Engineer: The target is a BlaI/MecI/CopY family transcriptional regulator from Bacillota.

Target sequence: MSKNLPKISDAEFEIMKVVWDKAPISTNDVIDSFKNNDKWSSRTIQTMLIRLDKKGVLAHEKKGRTYEYYPLVERNEYIELEKNKFLNKFFGGAFNNLFVNYLENENVSESEIYQLRKILDEKIKKED

Starting minibinder: MSLKIILAISVIKDLKKLIKKLEKRKKKSKNSELRELIKEIIEILQDFLQEAMEALMELIKEEQ

Predicted structure:
């Protein structure tokens, strides 16, 4: 059963990269990580942290007067879930299941080879 | 590096691994019909791989 992840913007993903690298990380330290690029105000960064928290990708803990953020979804887990979503959309679920099995297993059976060809043929016809 | 680029790189790596495993399976097979089928699958996957690499180059160009 696949886990559904909320949609994360490109900007929010940049925030997540900082959090994955440095968690637990204060709001101000996240802001400081972006001080040289001038893309976003401190208010914008704070808003993105709050949105990521509401989406369940981050959580916070209050430490005195400040919040410290930490990821609820690890970097590699997030990347794999997004890749599975991409593969499902592009190839369909049957292909993704076979694709993952091939990568995890050393041997590929004859029946799996025939099924892979069938799935690939269907994909080619769909694009035409 | 954006998520789109990270995902494209990961998919390209996985396609290359799949092609390598199919090449090994082809070499082990004594059945000529199965070897030909595997060869055709590899050719299709190599076309997808080329398309994915071109898409990656476009994504990198757009971020420049």
């Amino acid at each position: 059963m696949s886990k559904n992840l909320p949609k994360i913007s490109d900007a929010e993903f940049e925030i997540m990269k900082v959090v994955w690298d440095k968690a637990p990380i204060s709001t101000n330290d996240v802001i400081d990580s972006f001080k040289n690029n001038d893309k976003w105000s401190s208010r914008t960064i704070q808003t993105m942290l709050i949105r990521l928290d509401k989406k369940g990708v981050l959580a916070h803990e209050k430490k005195g007067r400040t919040y410290e953020y930490y990821p609820l979804v690890e970097r590699n887990e997030y990347i794999e879930l997004e890749k599975n979503k991409f593969l499902n959309k592009f190839f369909g679920g049957a292909f993704n299941n076979l694709f993952v099995n091939y990568l995890e297993n050393e041997n590929v059976s004859e029946s799996e080879i025939y099924q892979l060809r069938k799935i690939l043929d269907e994909k080619i016809k769909k694009e035409d | 590096m954006s998520l789109k680029i990270i995902l494209a790189i990961s998919v390209i790596k996985d396609l290359k691994k799949l092609i390598k495993k199919l090449e090994k399976r082809k070499k082990k097979s004594k059945n000529s019909e199965l070897r030909e089928l595997i060869k055709e699958i590899i050719e299709i996957l190599q076309d997808f791989l080329q398309e994915a690499m071109e898409a990656l180059m476009e994504l990198i160009k757009e971020e420049q």

Analyst: All structures and effects here are computed predictions, and real binding may differ.

Engineer: What do the binder replacements I6V, K21M and L34Y do?

Analyst: Predicted affinity decreases, so the starting design remains our template, the best design so far. Binder K21 hydrogen-bonds to the backbone of target Y102, L103 and N105, which methionine's side chain cannot do. V6 also loses target F13. These losses may outweigh new packing, such as Y34 against target Y114.

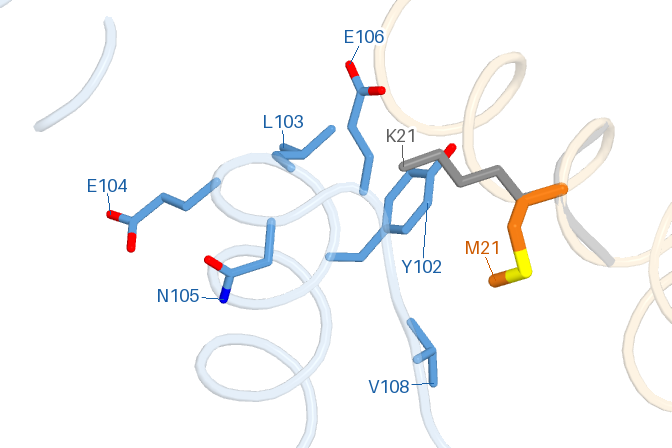
K21M beside target Y102, L103, N105 and V108, with the old side chain gray, the new one orange and the target blue. Only one of the repeated predictions is pictured each time, with dashes for its possible hydrogen bonds; a bond that most other predictions lack is treated as absent in the text.

Engineer: What about K17L, I38L and E40L?

Analyst: This variant is predicted to be deleterious. All three positions keep their packing partners, but uncharged L40 gives up the salt bridge to target R117, a plausible cause.

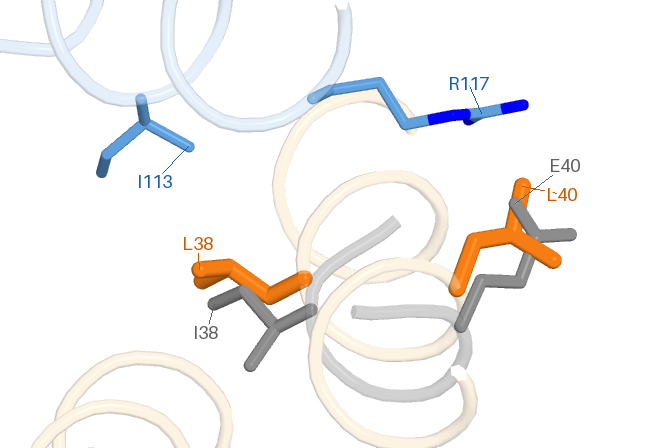
E40L and I38L with target I113 and R117.

Engineer: And M1D, L34W and L37W?

Analyst: Predicted affinity decreases. The binder cannot be placed reliably, so its new contacts are unknown. The leucines lie along target E110, I113, Y114 and R117, where two tryptophans may be too bulky.

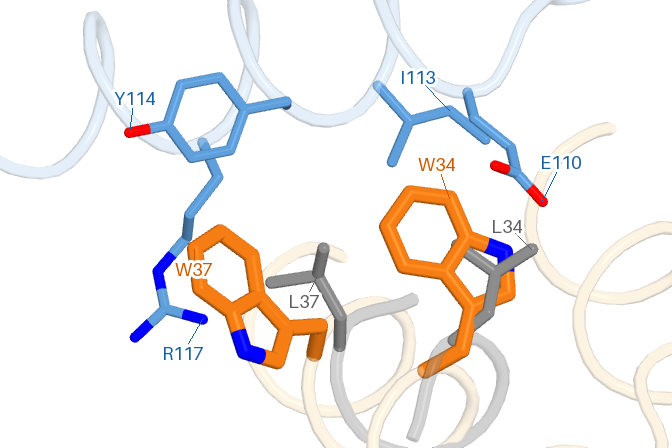
L37W and L34W with target E110, I113, Y114 and R117.

Engineer: How do L18F, F48E and A52I fare?

Analyst: They are predicted to be beneficial and enter the template. The larger, aromatic F18 keeps target F99 and Y102 and adds F95, L103 and L116. E48 leaves target L120 but lies against F90 and F91 and forms a salt bridge with K123, though near the like-charged E127. I52 reaches target F90, where alanine had no stable contact. Any of the three could contribute.

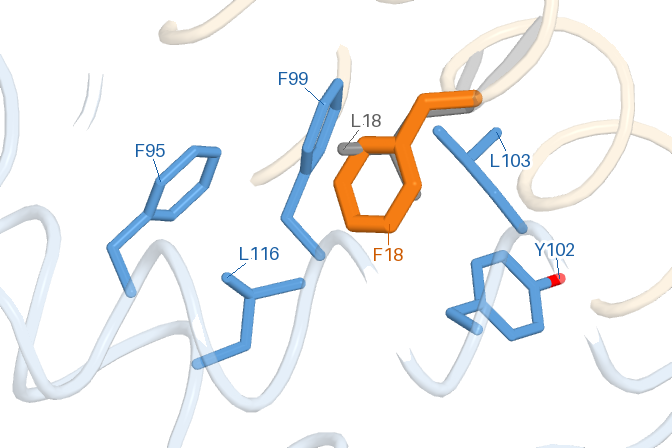
L18F among target F95, F99, Y102, L103 and L116.

Engineer: What follows from K17R, L34V and E51K?

Analyst: Predicted affinity increases, and this becomes the template. K51 turns a likely repulsion from target E127 into a salt bridge. R17 still rests on target L103, while V34 keeps target E110 and loses I113. The charge reversal is an appealing explanation, but it is not isolated.

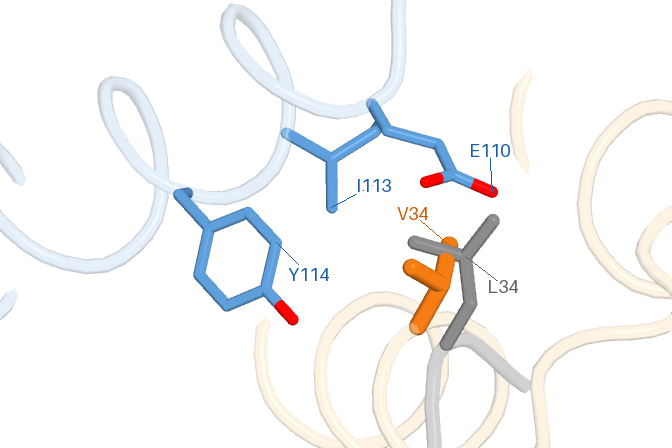
L34V near target E110, I113 and Y114.

Engineer: And I41S alone?

Analyst: It is predicted to be beneficial, so the template takes it. Isoleucine touches target L116, R117 and L120, and serine only L116. However, binder F18, L22 and V34 gain target L98, L116 and I113, respectively. Perhaps the smaller residue lets its neighbors settle closer.

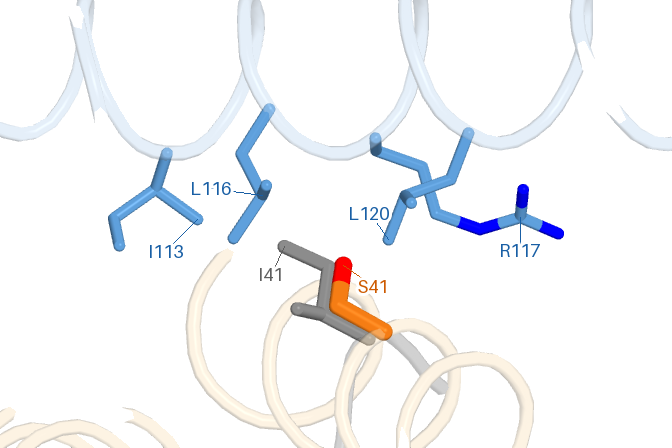
I41S with target I113, L116, R117 and L120.

Engineer: What happens with F18W, R25A and K51R?

Analyst: Predicted affinity decreases sharply. W18 loses target F95 and L98, suggesting that its larger ring fits this hydrophobic patch poorly. A25 loses arginine's hydrogen bond to the backbone of target V108. R51 keeps the bridge to target E127, making it a less likely cause.

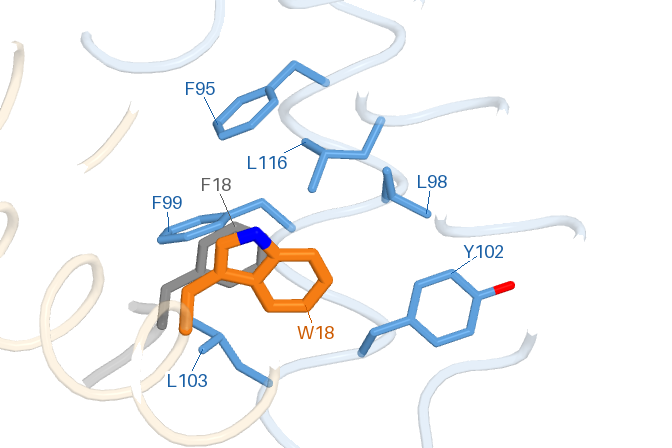
F18W among target F95, L98, F99, Y102, L103 and L116.

Engineer: What does V34L do by itself?

Analyst: The reversal is predicted to be deleterious. Both residues touch target E110 and I113, but with leucine, binder E33 loses its hydrogen bond to target Y114 and binder F18 loses target L98. The extra bulk may shift the binder.

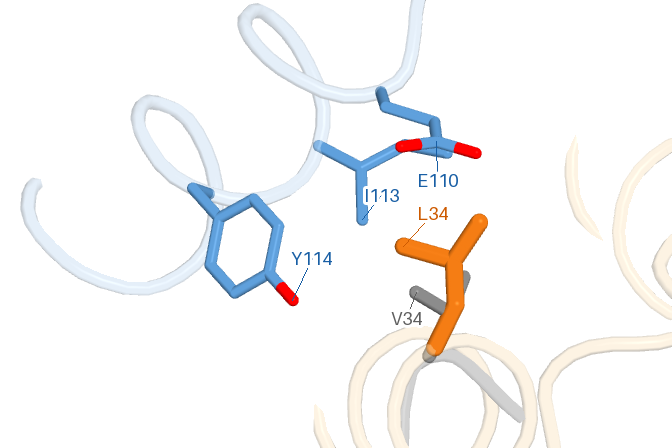
V34L near target E110, I113 and Y114.

Engineer: And L3A?

Analyst: It is predicted to be neutral, and the template keeps L3. Alanine retains target F13 and loses Y78, so that contact appears dispensable.

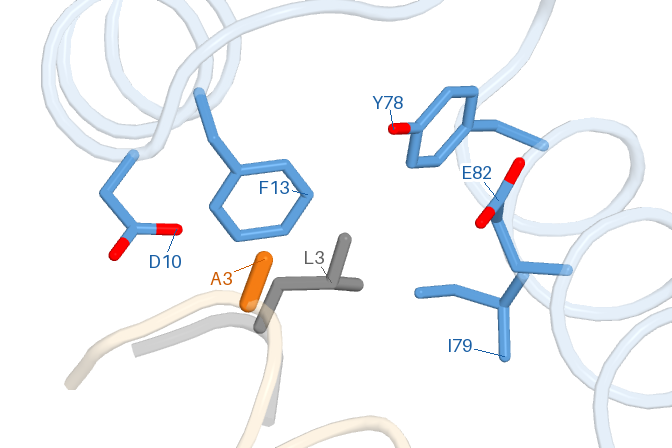
L3A near target F13, Y78, I79 and E82.

Engineer: How about S10P?

Analyst: Predicted affinity decreases. Serine's hydrogen bond to target K83 disappears, proline only grazes I79 and K83, and binder L7 loses K83 too. Lacking a backbone amide hydrogen, proline may also distort the first helix.

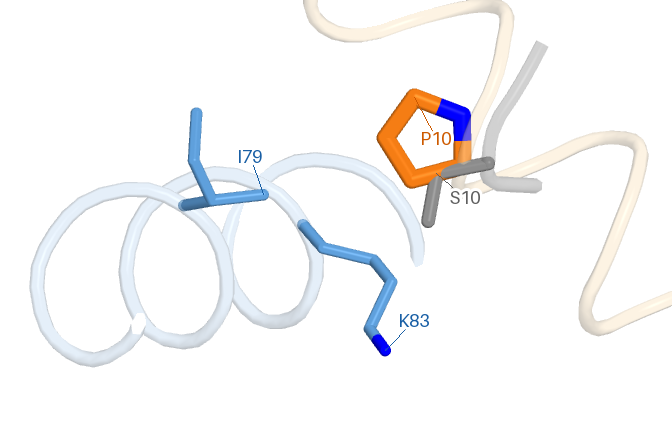
S10P with target I79 and K83.

Engineer: What of L15I, E40D and K51E?

Analyst: Together they are predicted to be deleterious. I15 preserves packing with target F91 and F99, and D40 still pairs with target R117. E51 loses the salt bridge to target E127, the likeliest cost.

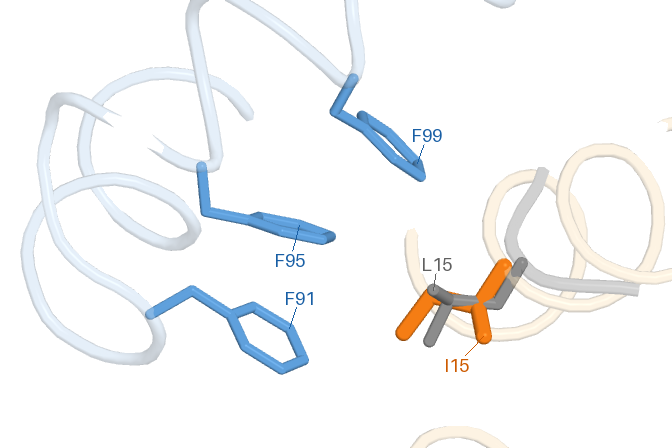
L15I near target F91, F95 and F99.

Engineer: And V11E, F18W and V34K?

Analyst: There is a large decrease in predicted affinity, with no dependable structure to explain it. Possible causes include a charge where V11 meets target F86, a long side chain at binder position 34, and tryptophan again crowding the F18 site.

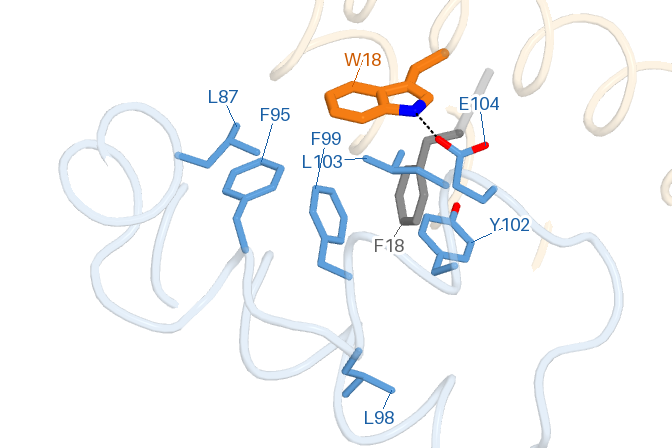
F18W with target F95, L98, F99, Y102 and L103.

Engineer: What comes of L7V, E33K and A55M?

Analyst: Predicted affinity increases, and all three join the template. V7 trades target I79 for F86, and M55 reaches the same ring, which alanine did not. K33 loses the hydrogen bond to target Y114. Covering F86 from both helices may more than compensate.

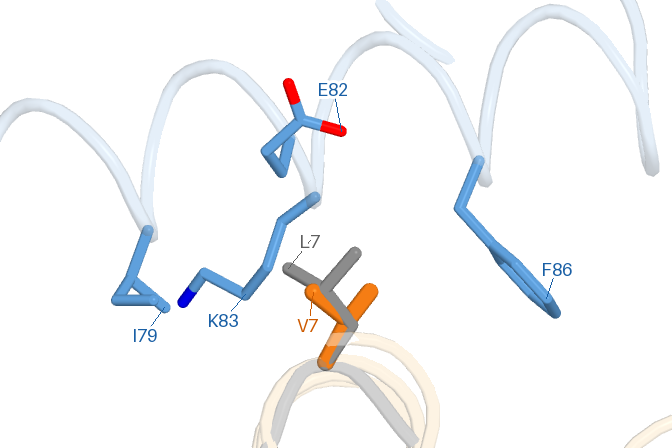
L7V with target I79, E82, K83 and F86.

Engineer: How about L3A, K20R and L37D?

Analyst: This variant is predicted to be neutral, leaving the template as it is. A3 keeps only target F13, and position 20 has no lasting contact either way. D37 loses target I113 and Y114 but gains a salt bridge to R117, possibly an even trade.

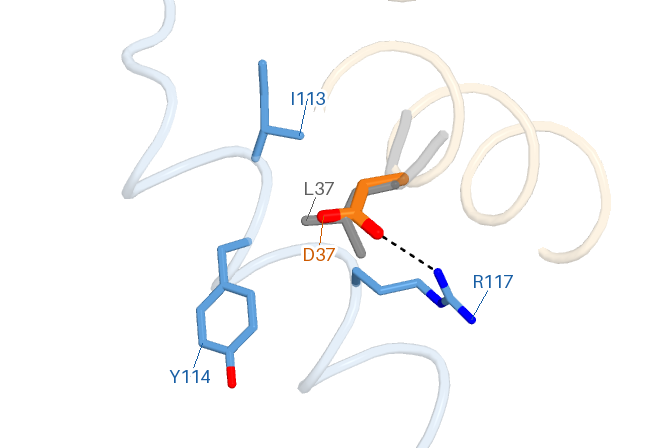
L37D with target I113, Y114 and R117.

Engineer: And D14E, K33N and I44M?

Analyst: Predicted affinity decreases. E14 keeps the bridge to target K83 but approaches the negative E80, and binder S10 loses its hydrogen bond to K83. N33 gives up a marginal contact with target Y114. M44 adds target R117 and D121, which may not offset the disturbance around K83.

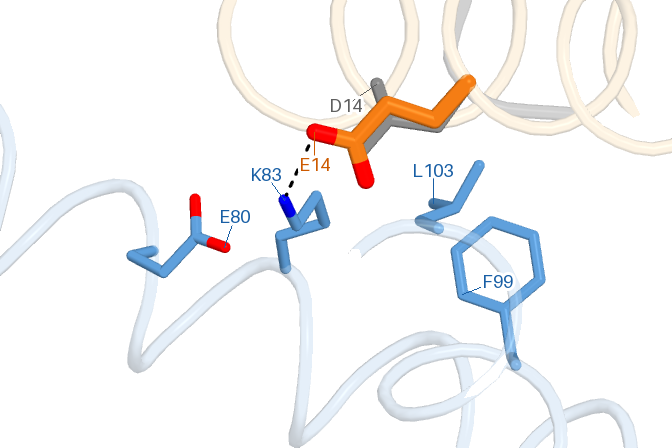
D14E with target E80, K83, F99 and L103.

Engineer: What do L3A, K28N and I38L give?

Analyst: Predicted affinity is essentially unchanged, and the template stands. A3 again sheds target Y78 and E82, position 28 makes no stable contact, and L38 meets target I113 as isoleucine does.

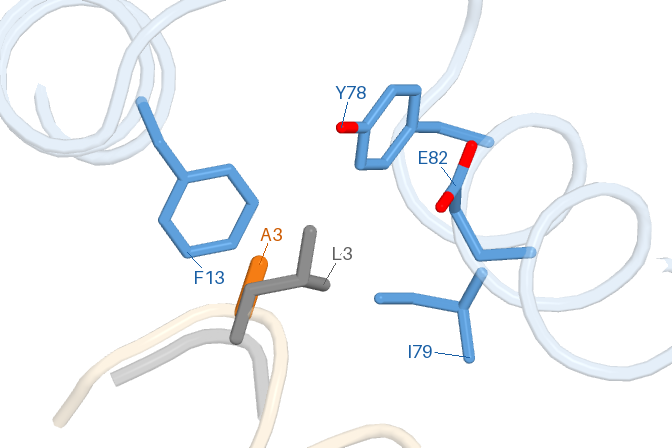
L3A with target F13, Y78, I79 and E82.

Engineer: And M1P, L3A and L37D?

Analyst: They are predicted to be neutral and are not kept. P1 preserves the hydrogen bond to target K17, presumably because it uses the binder's backbone. A3 holds only target F13, and D37 again exchanges packing for a bridge to target R117.

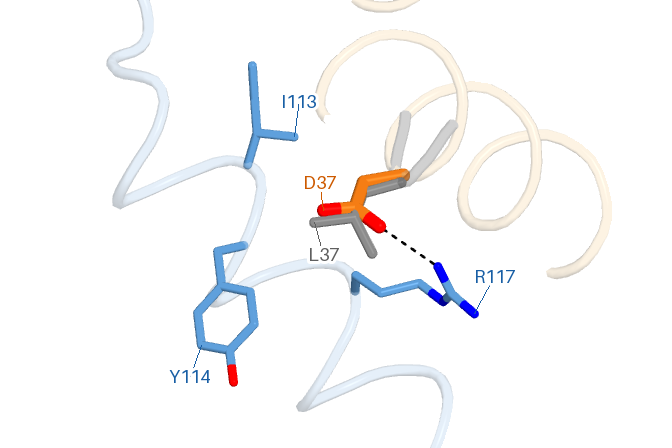
L37D beside target I113, Y114 and R117.

Engineer: Which design is best overall?

Analyst: The template carrying L7V, K17R, L18F, E33K, L34V, I41S, F48E, E51K, A52I and A55M. Its predicted affinity is far above the start's, and its interface is modelled with confidence.

Final sequence: MSLKIIVAISVIKDLKRFIKKLEKRKKKSKNSKVRELIKESIEILQDELQKIMEMLMELIKEEQ

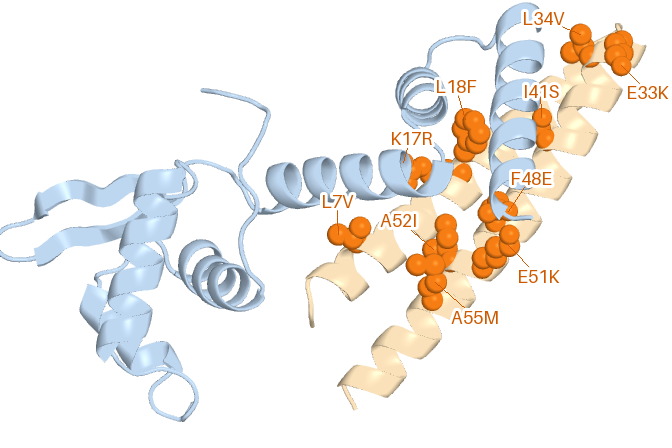
The final complex, with the target pale blue, the binder pale orange and the replaced side chains as orange spheres.

Engineer: What does this target want from a binder?

Analyst: The predictions favor hydrophobic cover for its aromatic residues: binder F18 against target F95, F99 and Y102, binder L15 and L45 against F91, and binder V7, V11, I52 and M55 around F86. They also favor complementary charges, with binder D14, E40, E48 and K51 facing target K83, R117, K123 and E127, respectively, plus hydrogen bonds from binder S10, K21 and R25.

Much of that is inferred from grouped replacements, but single ones support serine at binder position 10 and the small V34 and S41. Position 3 tolerates alanine, and 37 appears to tolerate aspartate. The predictions argue against proline at 10 and added bulk at 34 and, less directly, against tryptophan at 18, glutamate at 14 or 51, and removing the polar groups at 21, 25 and 40.